The starting design was a 63-residue minibinder, modelled against the protein component of ribonuclease P from Bacteroidota.

Target sequence: MRMGFGKNERLKSQKVLQSVFDNGKALTSYPLKFIYLPLPACKDSQSQVAVMVGKKKFKHAVKRNQIKRKIREAYRLNKHLIFNNIEGNYAFLILYIGDDLPSYETIESSVVSLINKFITVEKNENADS

Starting design: DDEDDDEEFIEFLIPILRFLAQDGELDEEELEEAQRALEAAENGDPEPVKEFLGSLFDIDFPD

The predicted pose of the binder on its target:
Amino acid sequence: MRMGFGKNERLKSQKVLQSVFDNGKALTSYPLKFIYLPLPACKDSQSQVAVMVGKKKFKHAVKRNQIKRKIREAYRLNKHLIFNNIEGNYAFLILYIGDDLPSYETIESSVVSLINKFITVEKNENADS
Amino acid sequence: DDEDDDEEFIEFLIPILRFLAQDGELDEEELEEAQRALEAAENGDPEPVKEFLGSLFDIDFPD
């Protein structure tokens, strides 16, 4: 049957999306904070990611670049965990909140932990709804 | 013709700054600046939000 969903269902989904855009959600696994915002389901959108390192604690650009590179590499190697398990597209923000230069192993462990938390939270929200 | 591929992402910088202001990542002086930047964005000028976040963070967009 081609009787479709009414405009009411699209309006509800748009209101939910707008609410999440206004109040992005965060997950933490020290030394990283992971903030995510669902993207609207329009044309050919793709998930986007940004990596943020504070200048207050790390005044030298070389150190900030080292942190950013470790986060980028850890995300690149593990992002398939998100896209294999979660439908839809998101804007992700990965913020470094640590006080010291991290090892790559610390960064990767935190990235994997955050990805798993994100998947659990998003699957539970979809299952309850 | 357009180098503004990150223009879509600027729209997300506003809710990010709003979130940071509520999450406790900003001190009192930074909160005052954040509120002024957010007011400018509400009046149609998002540049202060971009400038303020850029002053506090290196932001990078990996592939």

The binder's first helix lay across a largely hydrophobic face that included target F21, I35, L37 and L93. Its C-terminal strand paired with the target strand around V51 and V53, and acidic side chains reached target K33, K56, R64, K68 and R72. All structures and effects on binding here were computed, so they are plausible estimates rather than measurements.

## Design 1: both ends of the interface

F9V shortened a side chain resting on target Q48 and A50, while S55P replaced a serine that grazed target K55. E25D and D27M altered the salt-bridge partners of target K33 and K56, respectively. The predicted loss was large, and the binder could not be placed reliably. Weakened charge pairing or a proline straining the third helix may have contributed.

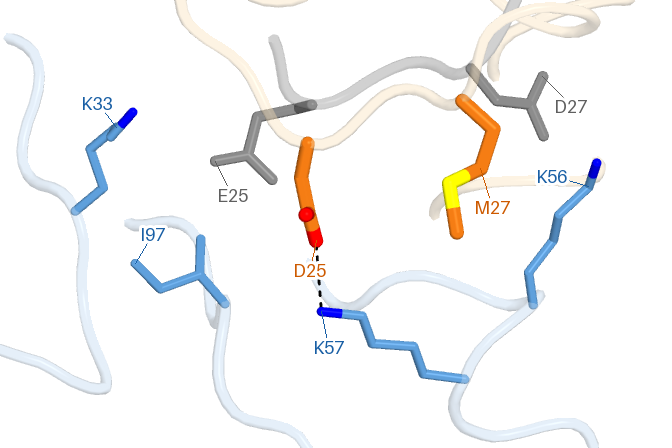
E25D and D27M near target K33 and K56, with old side chains gray, new ones orange and target residues blue. Here and below, any dashes link polar atoms that lie close in one sampled model; a bond that most other predictions lack is treated as absent in the text.

## Design 2: beside two target lysines

E30N removed a charge paired with target K56, and L56K changed a residue whose backbone hydrogen-bonded to that of target K55. The modelled interaction was about as strong as before. N30 lost the salt bridge, which suggested it was dispensable, while binder K56 kept the backbone bond.

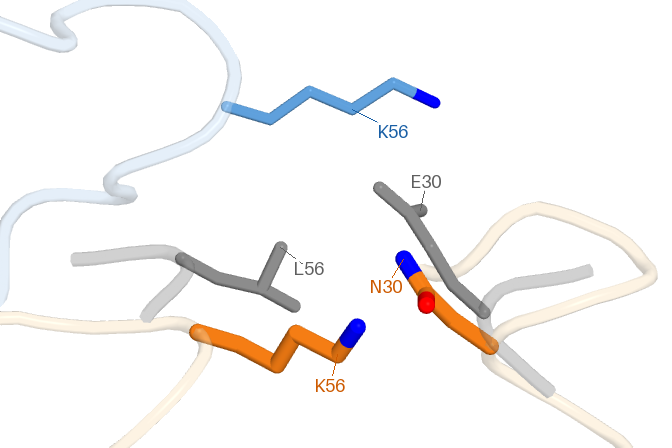
L56K and E30N beside target K56.

## Design 3: aspartates and the strand

D23Y, D58W and D60M replaced aspartates that paired with target K33, R64, K68 and R72, and I59Y enlarged a residue lying against target M52. This design was far inferior by the score, with no dependable binding mode. Bulky neutral groups were probably a poor match for such a positive surface.

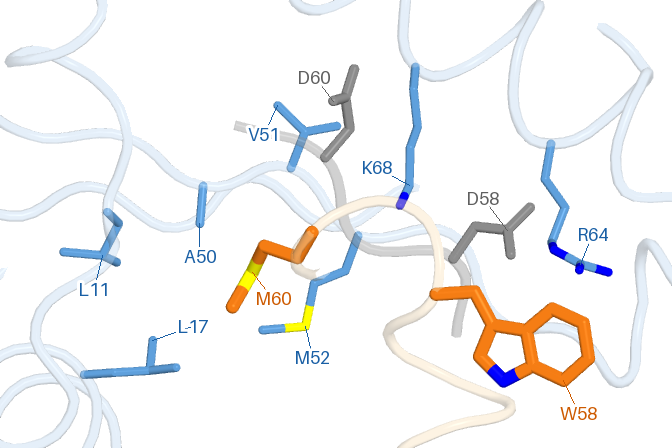
D58W and D60M among target V51, M52, R64 and K68.

## Design 4: the phenylalanines

F9L, F12D, F19Y and F57M changed rings that met, in order, target Q48 and A50; L37; A26 and I35; and M52, G54 and L95. Together they were predicted to diminish binding, and the binder's position became uncertain. Putting a charge against the hydrophobic face at position 12 was one plausible cause.

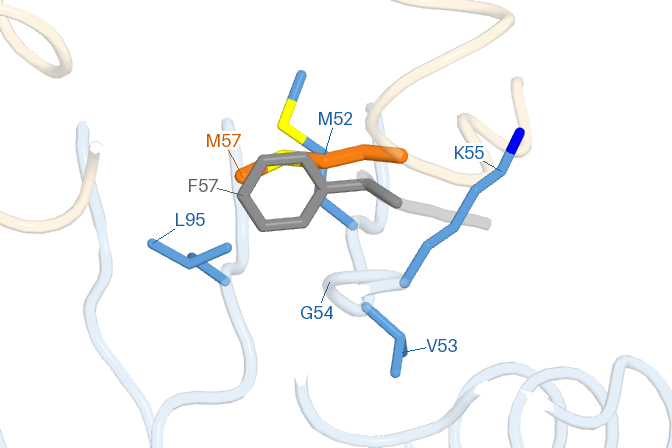
F57M beside target M52, G54 and L95.

## Design 5: a proline and a glutamate

P15H replaced a proline touching target F21, and E25K reversed a charge paired with target K33. The modelled interaction got weaker, and no trustworthy arrangement emerged. The new lysine may have repelled target K33, or histidine may have fitted poorly near the target's ring.

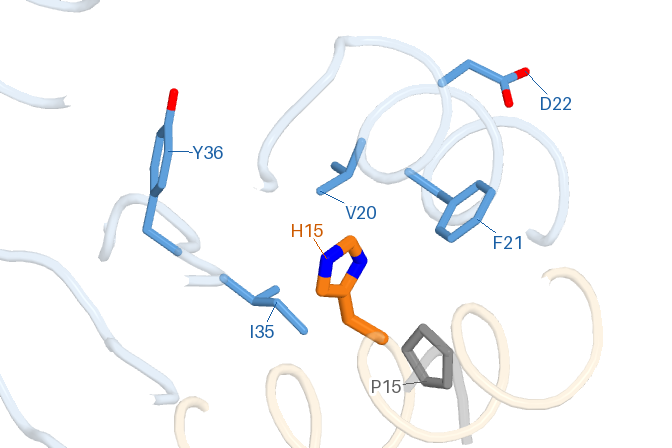
P15H near target V20, F21 and I35.

## Design 6: early in the first helix

E8Q changed a residue without a regular target partner, and F12L removed a ring resting on target L37. Predicted binding hardly moved. Q8 reached target R10, and L12 brushed target L17, Q48 and A91, so position 12 apparently did not need a ring.

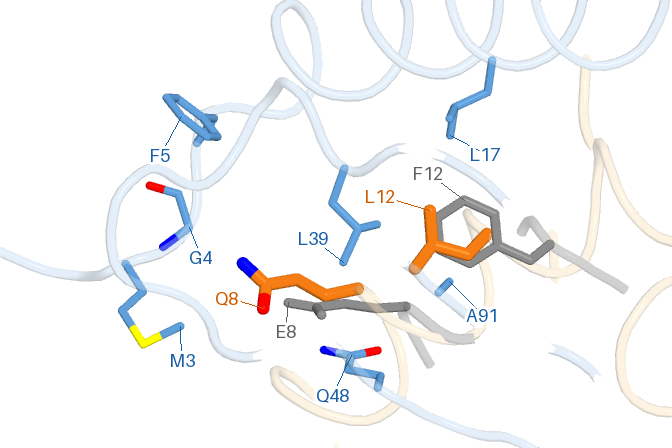
F12L and E8Q with target L17, L39, Q48 and A91.

## Design 7: helix and strand together

F12L again replaced the ring on target L37, and I14T changed a residue with no consistent contact. F57Y added a hydroxyl to the ring against target M52, G54 and L95, while P62F replaced a proline touching target V49 and R72. The result was a predicted gain, and this became the parent sequence.

F62 added contacts with target V51 and Y75 and a backbone hydrogen bond to target V49. Proline has no backbone NH to donate, so its replacement may have extended the strand pairing, although no design tested that swap alone. Y57 also reached target V53, and T14 grazed target Q14. Binder R18 met target Q18, while D60 lost its salt bridge to target R72.

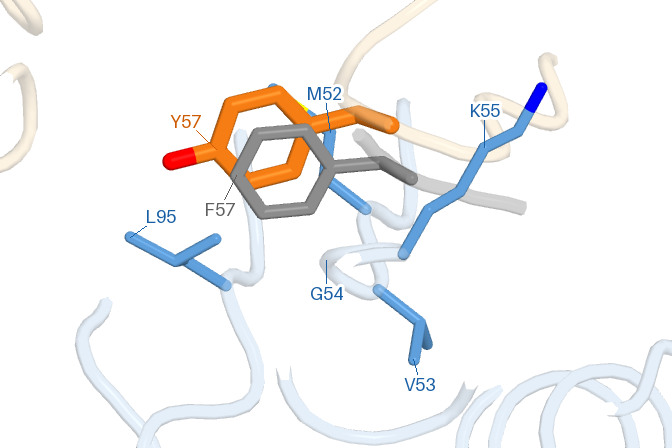
F57Y against target M52, V53, G54 and L95.

## Design 8: along the first helix, plus a glycine

P15V and F19H changed residues touching target F21 and, for F19, I35. E7R altered a position without lasting contacts, and G54S one whose backbone bonded to target K55. By the score, the design was level with the parent sequence. V15 met target G24, H19 only skimmed target A26 and K33, and S54 kept the backbone bond. Small gains and losses may have cancelled.

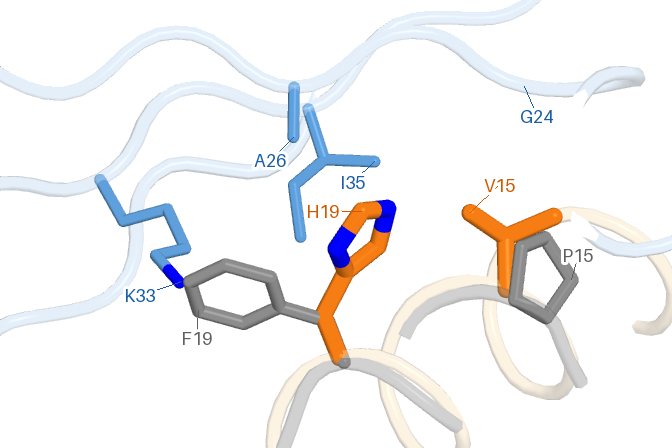
F19H and P15V near target G24, A26, K33 and I35, with the old binder laid onto the new pose.

## Design 9: hydroxyls on the strand

Y57F took the hydroxyl off the ring against target M52, V53, G54 and L95, and F61Y added one beside target A50. E7Q and L53I changed residues with no regular partner. The swaps were predicted to diminish binding. F57 no longer reached target V53, Y61 made only light contact, and I53 grazed target M52. Binder I16 moved from target M52 to L37, so the packing may have loosened in several places.

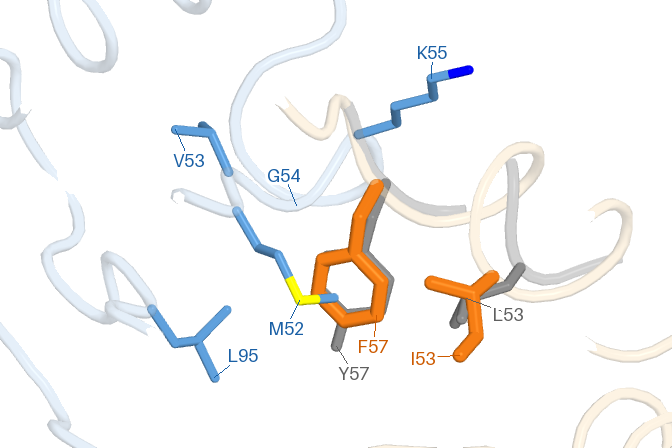
Y57F and L53I near target M52, V53 and L95.

## Design 10: a pair of asparagines

E30N replaced a glutamate paired with target K56, and G54N gave a side chain to the glycine bonded to target K55. There was no clear predicted gain or loss. The salt bridge disappeared again, while N54 kept its hydrogen bond, presumably because that needed only the backbone.

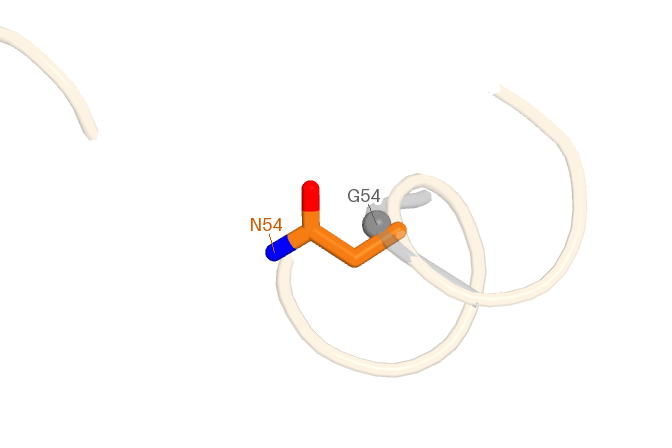
G54N, with no target residue close enough to be drawn.

## Design 11: the C-terminus

F61Y modified the ring on target A50, and D63N neutralized a side chain hydrogen-bonded to target Q46, on a residue whose backbone bonded to target K79. The modelled interaction stayed much the same. Y61 still rested on target A50, while N63 made only glancing contacts, suggesting that the terminal bonds mattered little.

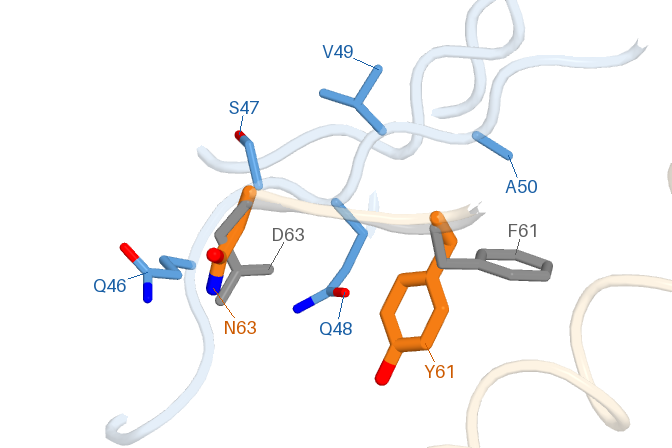
D63N and F61Y alongside target Q46 through A50.

## Design 12: the entrance to the strand

L56E placed an acid on the residue whose backbone paired with target K55, and Y57W enlarged the ring against target M52, V53, G54 and L95. The pair brought a predicted loss and left the docking unresolved. Since position 56 had accepted lysine, an oversized tryptophan was a reasonable suspect, though glutamate could not be excluded.

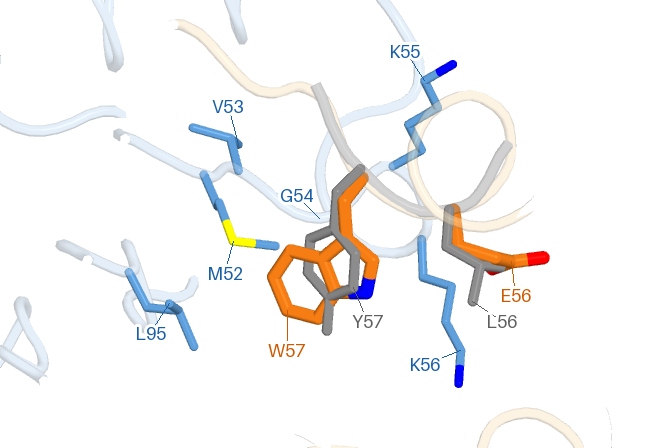
Y57W and L56E near target M52 through K56 and L95.

## Design 13: the middle of the first helix

P15V replaced the proline on target F21, and I16T shortened a side chain touching target M52 and L93. These swaps were predicted to boost binding greatly, and the design became the parent sequence.

The binder shifted on the target. V15 met target V20, F21 and G24, while T16 kept its predecessor's partners. Binder D5, E8 and E11 gained contacts with target Q48, L39 and V20, respectively, although R18 left target Q18 and D58 lost a salt bridge to target K55. A proline-free helix with a smaller neighbour may have settled more closely. P15V had brought no net gain in design 8, so the benefit may have depended on the combination.

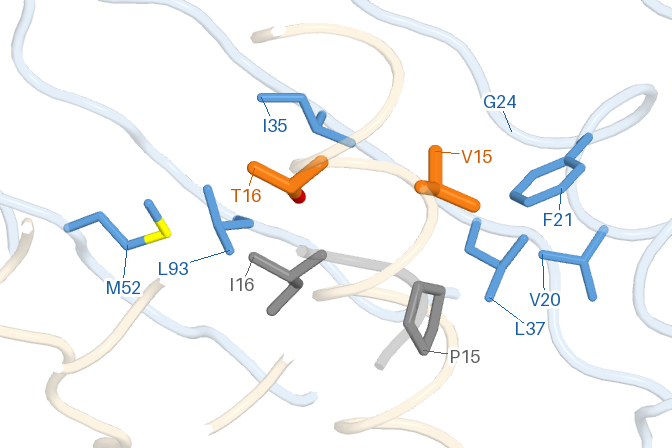
P15V and I16T among target V20, F21, G24, M52 and L93.

## Design 14: two light contacts

L13A trimmed a leucine that grazed target M52 and L93, and F61E replaced a ring now only brushing target V49. The design was inferior by the score. A13 lost touch with the target, E61 skimmed target V49 and A50, and V15 left target F21. The original hydrophobic side chains may have supported the binder's own packing as well as the interface.

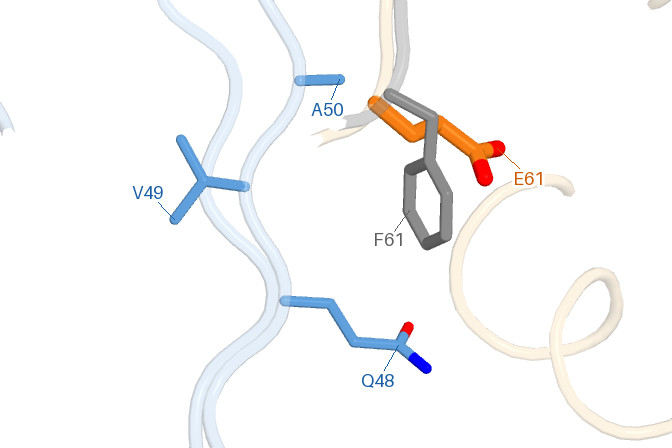
F61E beside target Q48, V49 and A50.

## Design 15: an arginine and an aspartate

R18M changed a residue lying against target F21. D60E lengthened one that paired with target K68 and bonded through its backbone to target V51. Predicted binding was essentially unchanged. M18 stayed on target F21, and E60 kept both bonds while adding a salt bridge to target R72. The loss of contact between V15 and target F21 may have offset that addition.

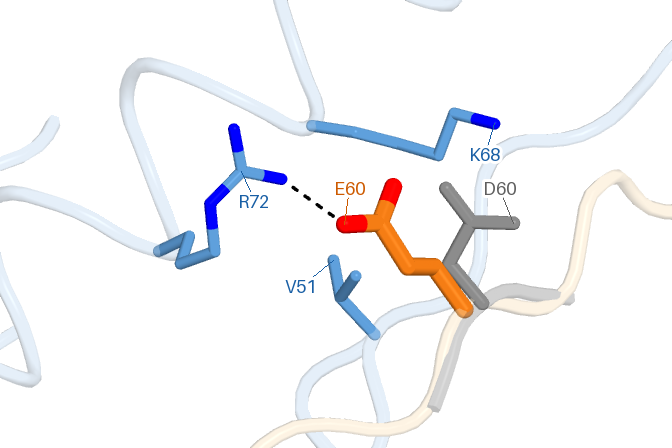
D60E with target V51, K68 and R72.

## Design 16: the N-terminus

D1G removed an acid with no stable target contact, and D5R reversed the charge of a residue hydrogen-bonded to target Q48. The modelled interaction got stronger, making this the parent sequence. G1 remained free, R5 kept the bond to target Q48, D60 regained target R72, and V15 left target F21. These contacts did not clearly explain the gain; less repulsion within the binder's very acidic N-terminus was one possibility.

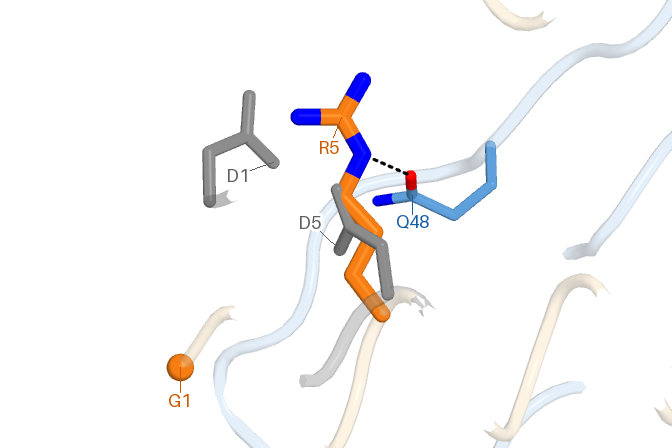
D5R and D1G with target Q48.

## Design 17: alanines, a serine and a glutamate

E8A and E11A shortened side chains resting on target L39 and on target V16 and V20, respectively. G54S and D60E changed residues whose backbones bonded to target K55 and V51, with D60 also paired to target K68 and R72. The score showed no appreciable difference. Both alanines made only faint contacts, while S54 and E60 preserved the existing bonds, so the two helix glutamates were probably not essential.

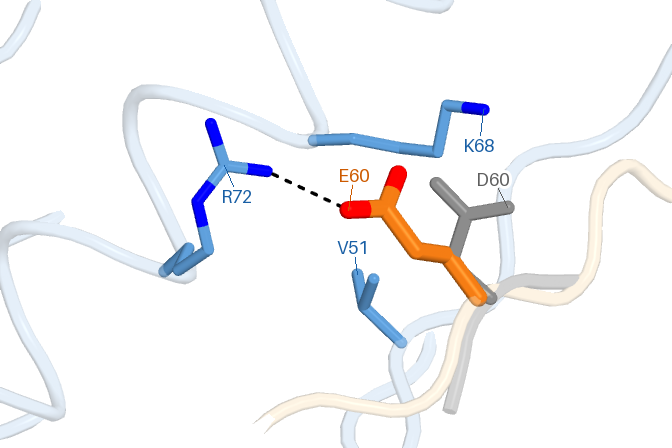
D60E between target V51, K68 and R72.

## What the target favored

Design 16 was the best overall, far superior to the start by the score and with a confidently predicted interface. It carried D1G, D5R, F12L, I14T, P15V, I16T, F57Y and P62F.

Final design: GDEDRDEEFIELLTVTLRFLAQDGELDEEELEEAQRALEAAENGDPEPVKEFLGSLYDIDFFD

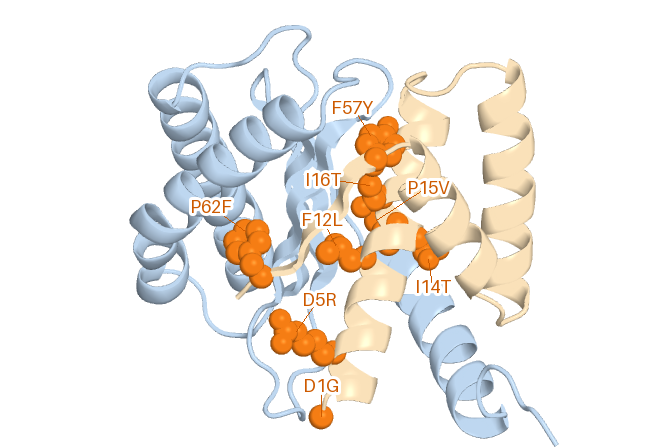
The final complex, with the target pale blue, the binder pale orange and side chains that differ from the start as orange spheres.

The predictions favored a first helix with compact side chains against the hydrophobic face: L12 on target I35, A91, F92 and L93, T14 on target L17 and F21, V15 on target V20 and G24, and T16 on target M52 and L93. Binder F19 covered target A26 and I35, and R5 bonded to target Q48.

They also favored a paired strand with backbone bonds at binder positions 56, 58, 60 and 62. The preferred combination had tyrosine at 57 against target M52 and L95, a ring at 61, and phenylalanine at 62 reaching target Y75. D58 and either acid at 60 complemented target R64, K68 and R72. Binder positions 30, 54 and 63 appeared tolerant.

The predictions argued against stripping the strand's acids, placing a charge at binder position 12 or 61, and putting proline at 55, lysine at 25 or tryptophan at 57. Each of those swaps came with others, so the warnings apply most firmly to the combinations tried.